# Designing a nanobody against 2-amino-3-ketobutyrate coenzyme A ligase

The target is bacterial 2-amino-3-ketobutyrate coenzyme A ligase.

Target sequence: MVGSRVLVDFLRETAPTYIYSNPIGASEAAAALAALDLLDSPRGRELLAHLRAMTRRFEKGLIDLGLETIPSEHPVVPLMVRDTPRTLAIVDHLRAHGVLATGLNFPVVPRGDEEIRFQVSADHTPADIDYVLEQLGRFAPAAG

Starting nanobody, numbered sequentially along the chain: EVQLVESGGGLVQAGGSLRLSCVASGISIEGNILAWYRQPPGNERDWVATIGRNYIGYADSVKGRFTVSRDNAKNTLYLQMNSLEPEDTATYYCWDLWKLIWGQGTLVTVSS

In silico complex, binder last:
């Protein structure tokens, strides 16, 4: 989880304009067509079922810890933090332990709506999900 | 005013047991994410165990030997430490993730 997940989340955080503004080249179009073909296949259905299972595992794990989330049909799972300093500290803690997730703070979101977004993917395992939940449960700033 | 107060530390022989308590005042611990950390002499503070709403997690070094629990009626977090080793010597702190509050700590010394 740490390596490939960290790289994917980092690219999404640092290159949103890249995704939006670039025209689709031949290789990108071919990748999109291959993804559509995969989604229609038995293997594609298995990957989607696994993705849903991992997403639900993460959502349940957040709830079991006592953390706030907004359940949805999408594999982007928000952790509602609702405090800018705490959001930044949790993101830093996760990064230090090999987990990248997107922190959304003012002015991107209103104060009180701060959140951390986690992207779940089909290549995650239960151990990957459980590792992230453990790191969230281990969150503490330096002794103050 | 919100406080966490640890107690139950002391000197114990290797192989022995201790039960630490962390009493909360000014808040209810029910449903909170609470944890035990420890700071060995001259070292950084290390995670020991976390208890959440329906979650319990342990550091690998203490699994099977330590048990975290809470008593909501007494507003108290517990750490039962069994089969203690000299490496368990540390100041033990309780932590409330929701309030971002540390206790004052209680010293545990395990002699060989």
């Amino acid at each position: 989880m740490v390596g490939s997940r960290v790289l994917v989340d980092f690219l999404r955080e640092t290159a949103p304009t890249y995704i939006y503004s670039n025209p689709i080249g031949a290789s990108e179009a071919a990748a999109a067509l291959a993804a559509l073909d995969l989604l229609d296949s038995p293997r594609g259905r298995e990957l989607l079922a696994h993705l849903r299972a991992m997403t639900r595992r993460f959502e349940k794990g957040l709830i079991d810890l006592g953390l706030e989330t907004i359940p949805s049909e999408h594999p982007v799972v928000p952790l509602m933090v609702r405090d800018t300093p705490r959001t930044l500290a949790i993101v830093d803690h996760l990064r230090a332990h090999g987990v990248l997730a997107t922190g959304l703070n003012f002015p991107v979101v209103p104060r009180g709506d701060e959140e951390i977004r986690f992207q779940v993917s089909a290549d995650h395992t239960p151990a990957d999900i459980d590792y992230v939940l453990e790191q969230l449960g281990r969150f503490a700033p330096a002794a103050g | 005013e919100v406080q966490l107060v640890e107690s139950g530390g002391g000197l114990v022989q290797a192989g022995g047991s201790l039960r630490l308590s962390c009493v909360a005042s000014g808040i209810s611990i029910e449903g909170n994410i609470l944890a035990w950390y420890r700071q060995p002499p001259g070292n950084e503070r290390d995670w020991v165990a976390t208890i959440g709403r329906n979650y319990i997690g342990y550091a690998d070094s203490v699994k099977g030997r330590f048990t975290v629990s809470r008593d909501n009626a007494k507003n108290t977090l517990y750490l039962q430490m069994n089969s203690l080793e000299p490496e368990d010597t540390a100041t033990y702190y309780c932590w409330d993730l929701w309030k971002l509050i540390w206790g004052q700590g209680t010293l545990v010394t395990v002699s060989s």

All complexes here are models, and every binding outcome is computed rather than measured.

## CDR2 and CDR1 around target Asp64 to Leu67

The first variant, R53Y in CDR2, comes out far behind the starting design in the prediction. Binder Arg53 hydrogen-bonds to the backbone of target Ile63, pairs its main chain with Asp64 and Leu65, and rests against Gly66. The tyrosine variant cannot be placed reliably, perhaps because a rigid ring fits this helix end less well than a flexible arginine.

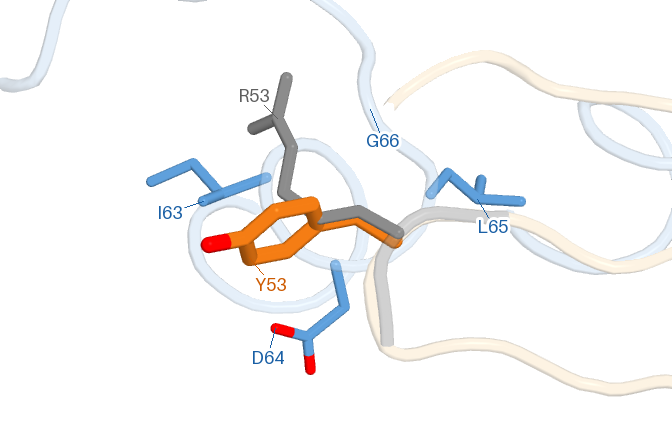
R53Y laid onto the earlier pose beside target Ile63 to Gly66, with the old side chain gray, the new one orange and target residues blue. Only one of the repeated predictions is pictured each time, with dashes for its possible hydrogen bonds; the description keeps to bonds found in a majority of the models.

Next door, N54Y sends computed binding sharply down. Binder Asn54 lies against target Asp64 and shares a main-chain hydrogen bond with it. Tyrosine could in principle keep that bond, yet no convincing complex emerges, so the turn may need a compact residue.

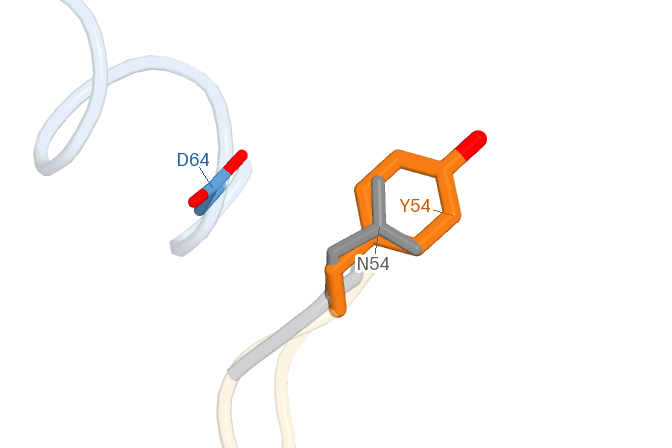
N54Y with target Asp64.

Combining G31A in CDR1 with Y55Q in CDR2 gives much lower predicted affinity. In the baseline, binder Gly31 grazes target Gly66 and binder Tyr55 covers target Leu65; the variant's placement is uncertain. Either restricting the glycine's backbone or taking an aromatic ring off the leucine could be responsible.

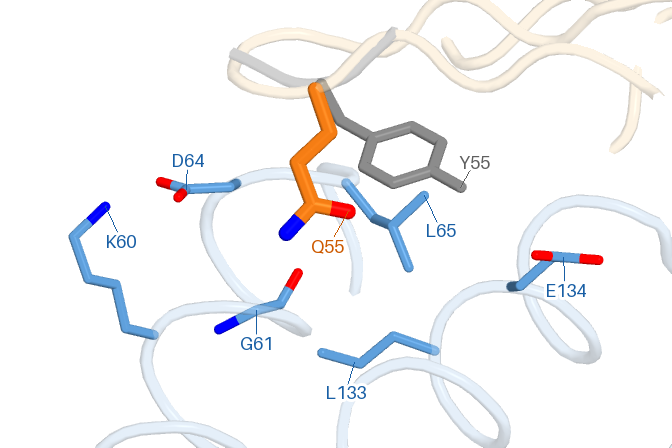
Y55Q laid onto the earlier pose, near target Asp64, Leu65, Leu133 and Glu134.

The CDR1 pair G31P and I33K underperforms in silico. Pro31 stays as peripheral as the glycine. Lys33 retains isoleucine's contacts with target Leu65 and Leu67 and adds a hydrogen bond to the Gly66 backbone. However, binder Arg53 loses its bond to target Leu65, and the bond to target Phe139 passes from binder Trp95 to Tyr37. A charge between leucines may be costly, though proline could also distort the loop.

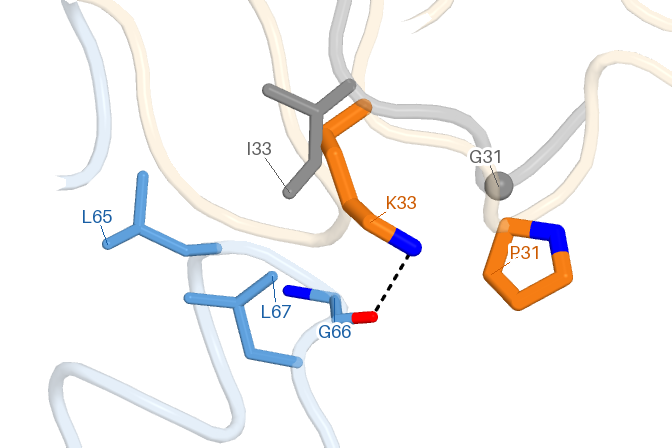
G31P and I33K against target Leu65, Gly66 and Leu67.

With I33P and Y55W, computed binding goes up, and this variant becomes the baseline. Pro33 only brushes the target leucines that isoleucine sat against. Trp55 keeps target Leu65, extends to Asp64 and Glu134, and forms a main-chain bond with Asp64. Elsewhere, binder Leu97 reaches target Gly137, while binder Arg53 loses its bond to target Leu65. The broader ring or a stiffer CDR1 might explain the gain; this variant cannot separate them.

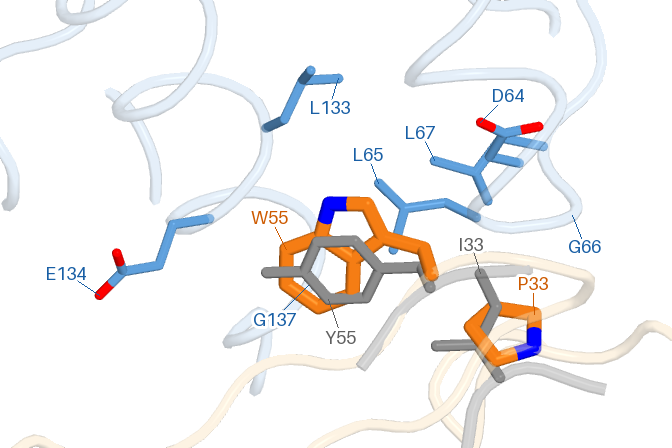
I33P and Y55W with target Asp64 to Leu67, Leu133, Glu134 and Gly137.

## The surface between target Leu67 and Gly137

T50I in CDR2 with L97G in CDR3 falls far behind the new baseline in the prediction. Both original residues touch target Gly137, and Thr50 also hydrogen-bonds to its backbone. Isoleucine lacks the hydroxyl and glycine has no side chain to pack, so either could explain why the model finds no dependable binding mode.

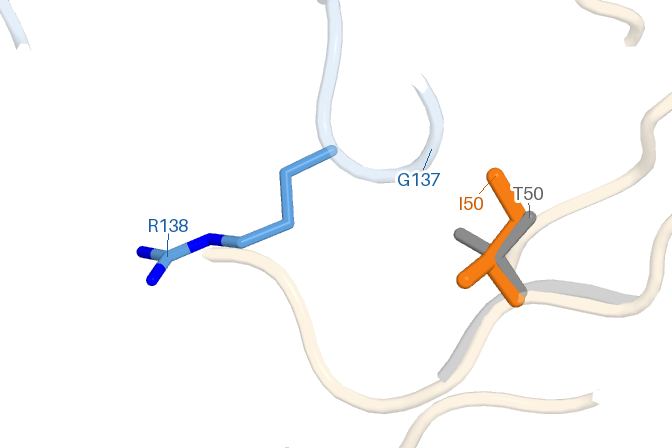
T50I laid onto the earlier pose beside target Gly137 and Arg138.

Predicted affinity is lower with P33V alone. Valine sits more closely against target Leu65 and Gly66, and binder Arg53 regains its bond to target Leu65. In CDR3, though, Leu97 and Leu100 lose contact with target Gly137 and Phe139, respectively. Proline may let both sides of the interface seat together, which would matter more than close local packing.

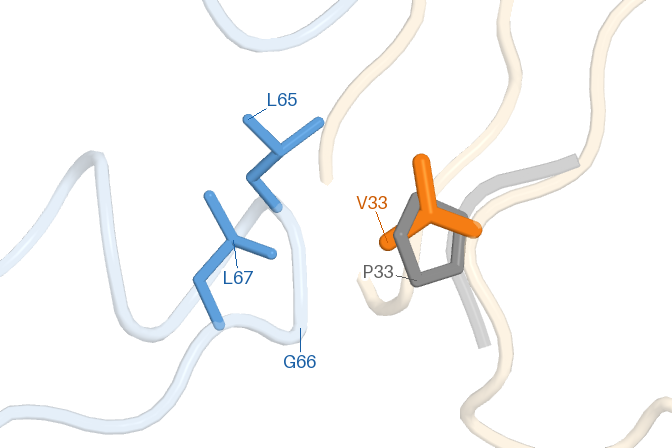
P33V against target Leu65, Gly66 and Leu67.

The single substitution L97W outperforms the baseline in silico and is carried forward. Where leucine touched target Gly137, tryptophan lies against Leu67, Ile90 and Phe139 and hydrogen-bonds to the Leu136 backbone. Binder Trp98 also gains a bond to the backbone of target Gly66. The large ring appears to fill a hydrophobic patch that leucine covers poorly.

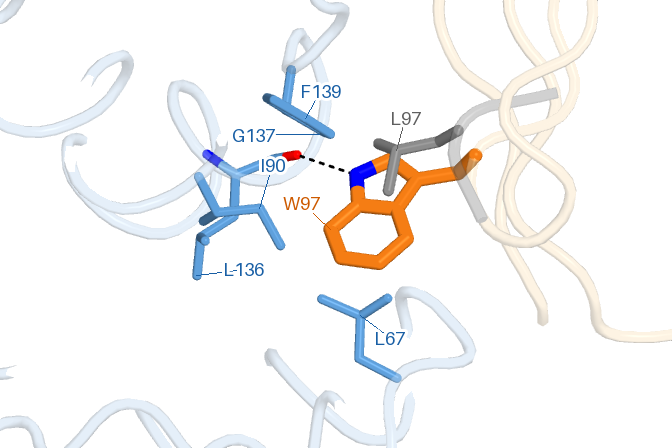
L97W among target Leu67, Ile90, Leu136, Gly137 and Phe139.

## The flanks at target Asp64 and Arg86

When G52K in CDR2 accompanies L100F in CDR3, computed binding drops steeply. Binder Gly52 lies just within reach of target Asp64 and Leu65, and binder Leu100 rests on target Phe139. The variant has no trustworthy pose to inspect. Lysine might crowd the CDR2 turn, but this pair alone cannot assign the loss.

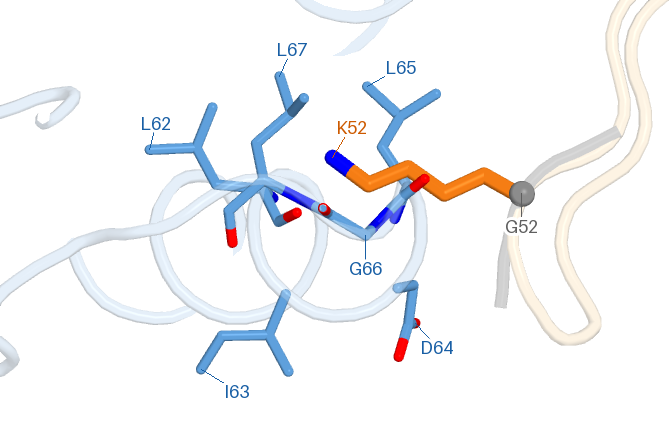
G52K laid onto the earlier pose along target Leu62 to Leu67.

The CDR3 substitutions W95Y and W98Q together come out behind in the prediction. Tyr95 still contacts target Ala140 and Pro141 but lacks tryptophan's hydrogen bond to the Phe139 backbone. Gln98 merely skims target Arg86, giving up contact with Leu67 and Val81 and bonds to Gly66 and Arg86. Binder Trp97 picks up interactions with that arginine, apparently too little to compensate.

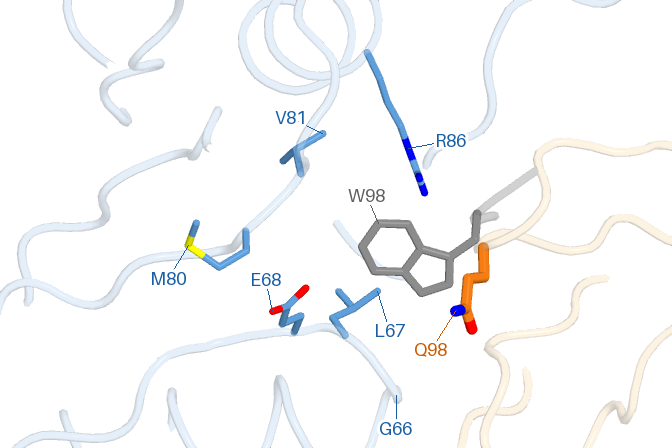
W98Q with target Gly66, Leu67, Glu68, Met80, Val81 and Arg86.

The reversion W55Y leaves predicted affinity about level, so Trp55 stays. Tyrosine covers target Asp64 and Leu65 and makes a main-chain bond to Asp64, but misses Glu134. That extra reach seems dispensable, which suggests that binder Pro33 contributed to the earlier joint gain.

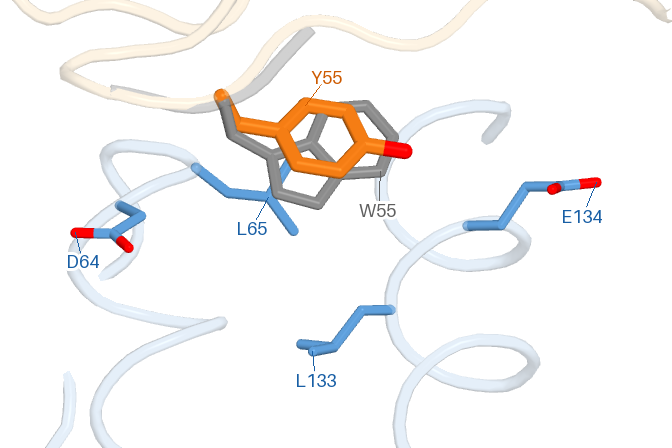
W55Y beside target Asp64, Leu65, Leu133 and Glu134.

N32D in CDR1 with L100F comes out ahead in the prediction, and both enter the baseline. Asp32, like asparagine, hardly meets target Leu65, so its contacts explain little. Phe100 keeps target Phe139 and adds Arg86 and Pro141, both good partners for an aromatic face. Binder Pro33, Arg53 and Trp98 also settle against target Leu67, Gly66 and Glu68, respectively. Neither substitution is isolated, but the tolerance of Phe100 here points to G52K as the likelier cause of that earlier loss.

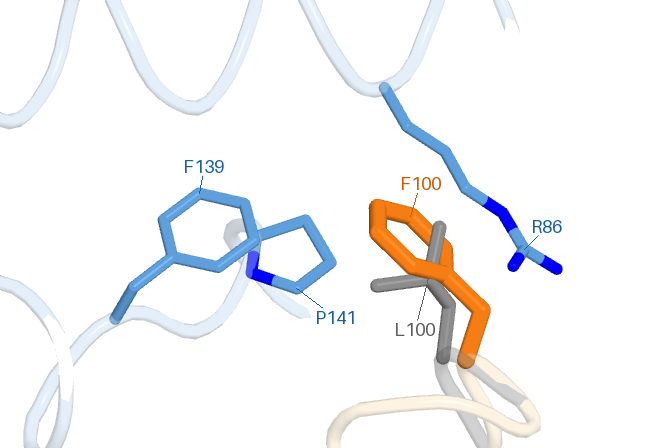
L100F against target Arg86, Phe139 and Pro141.

## The aromatic contacts around target Leu65 and Phe139

Computed binding is essentially unchanged with W55Y plus W97F, and the baseline stands. Tyr55 keeps target Asp64 and Leu65 but not Glu134. Phe97 keeps target Leu67, Ile90 and Phe139 but not the bond to Leu136. Binder Trp47 also leaves target Glu134, and binder Arg53 leaves target Gly66. The smaller rings seem to preserve the packing that matters.

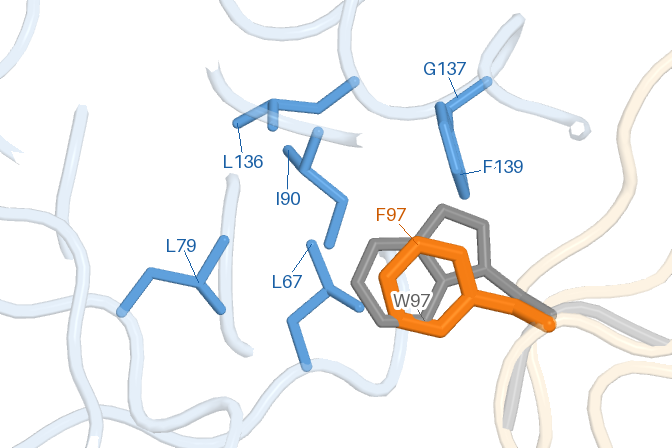
W97F in the paired variant, with target Leu67, Ile90, Leu136 and Phe139.

On its own, W97F performs on a par with the baseline in silico and is not adopted. Phenylalanine meets the same hydrophobic target residues, again without the Leu136 hydrogen bond. The advantage over leucine at binder position 97 therefore probably comes from aromatic bulk rather than from that bond.

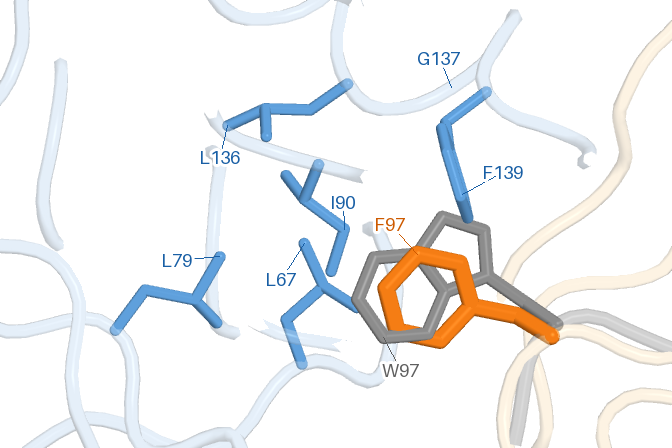
W97F alone, among target Leu67, Leu79, Ile90, Leu136, Gly137 and Phe139.

G31A together with F100D underperforms by a wide margin in silico. Binder Gly31 has only glancing contact with target Leu65 and Gly66, while binder Phe100 spans target Arg86, Phe139 and Pro141. Aspartate might pair with the arginine, but it cannot replace the nonpolar surface, and no credible complex forms. G31A also appears in an earlier steep loss, so either substitution could be at fault.

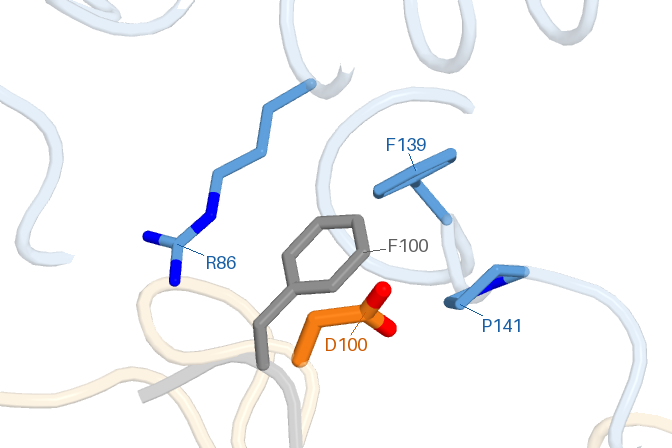
F100D laid onto the earlier pose beside target Arg86, Phe139 and Pro141.

## The whole interface

The best design carries N32D, I33P, Y55W, L97W and L100F. Its predicted affinity is far higher than that of the start, and its interface is modelled with confidence.

Final sequence: EVQLVESGGGLVQAGGSLRLSCVASGISIEGDPLAWYRQPPGNERDWVATIGRNWIGYADSVKGRFTVSRDNAKNTLYLQMNSLEPEDTATYYCWDWWKFIWGQGTLVTVSS

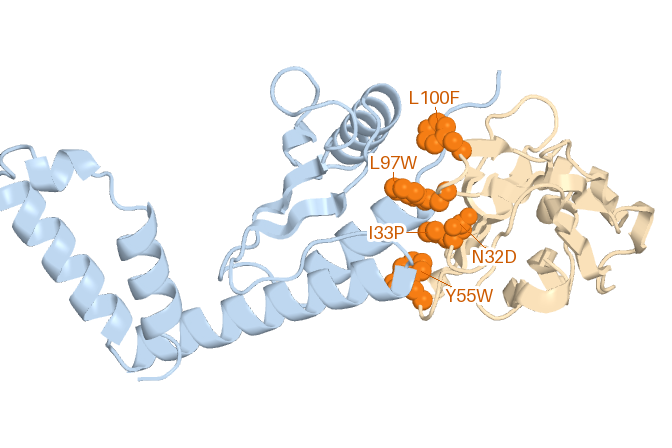
The final complex, with the target pale blue, the binder pale orange and side chains that differ from the start as orange spheres.

The predictions favor an aromatic CDR3 over the target's Leu67, Ile90, Phe139 and Pro141. Binder position 97 gives the clearest evidence, taking tryptophan or phenylalanine in preference to leucine. Trp95, Trp98 and Phe100 are supported only by paired substitutions, as is Asp32 in CDR1. Beside target Asp64 to Leu67, the models prefer proline to valine at binder position 33 and accept tryptophan or tyrosine at 55.

They also favor keeping hydrogen bonds to the target's exposed backbone: binder Arg53 and Asn54 to target Asp64, binder Thr50 to target Gly137, and binder Trp95 to target Phe139. Framework residues Tyr37, Arg45, Trp47 and Trp102 complete the interface, though none is varied.

The clearest thing to avoid is tyrosine at binder position 53 or 54. Replacing Gly31, Thr50 or Gly52, putting lysine at 33, or trading the hydrophobic residues at 55, 97, 98 and 100 for small or polar ones also accompanies lower predicted affinity, although each is seen only in combination.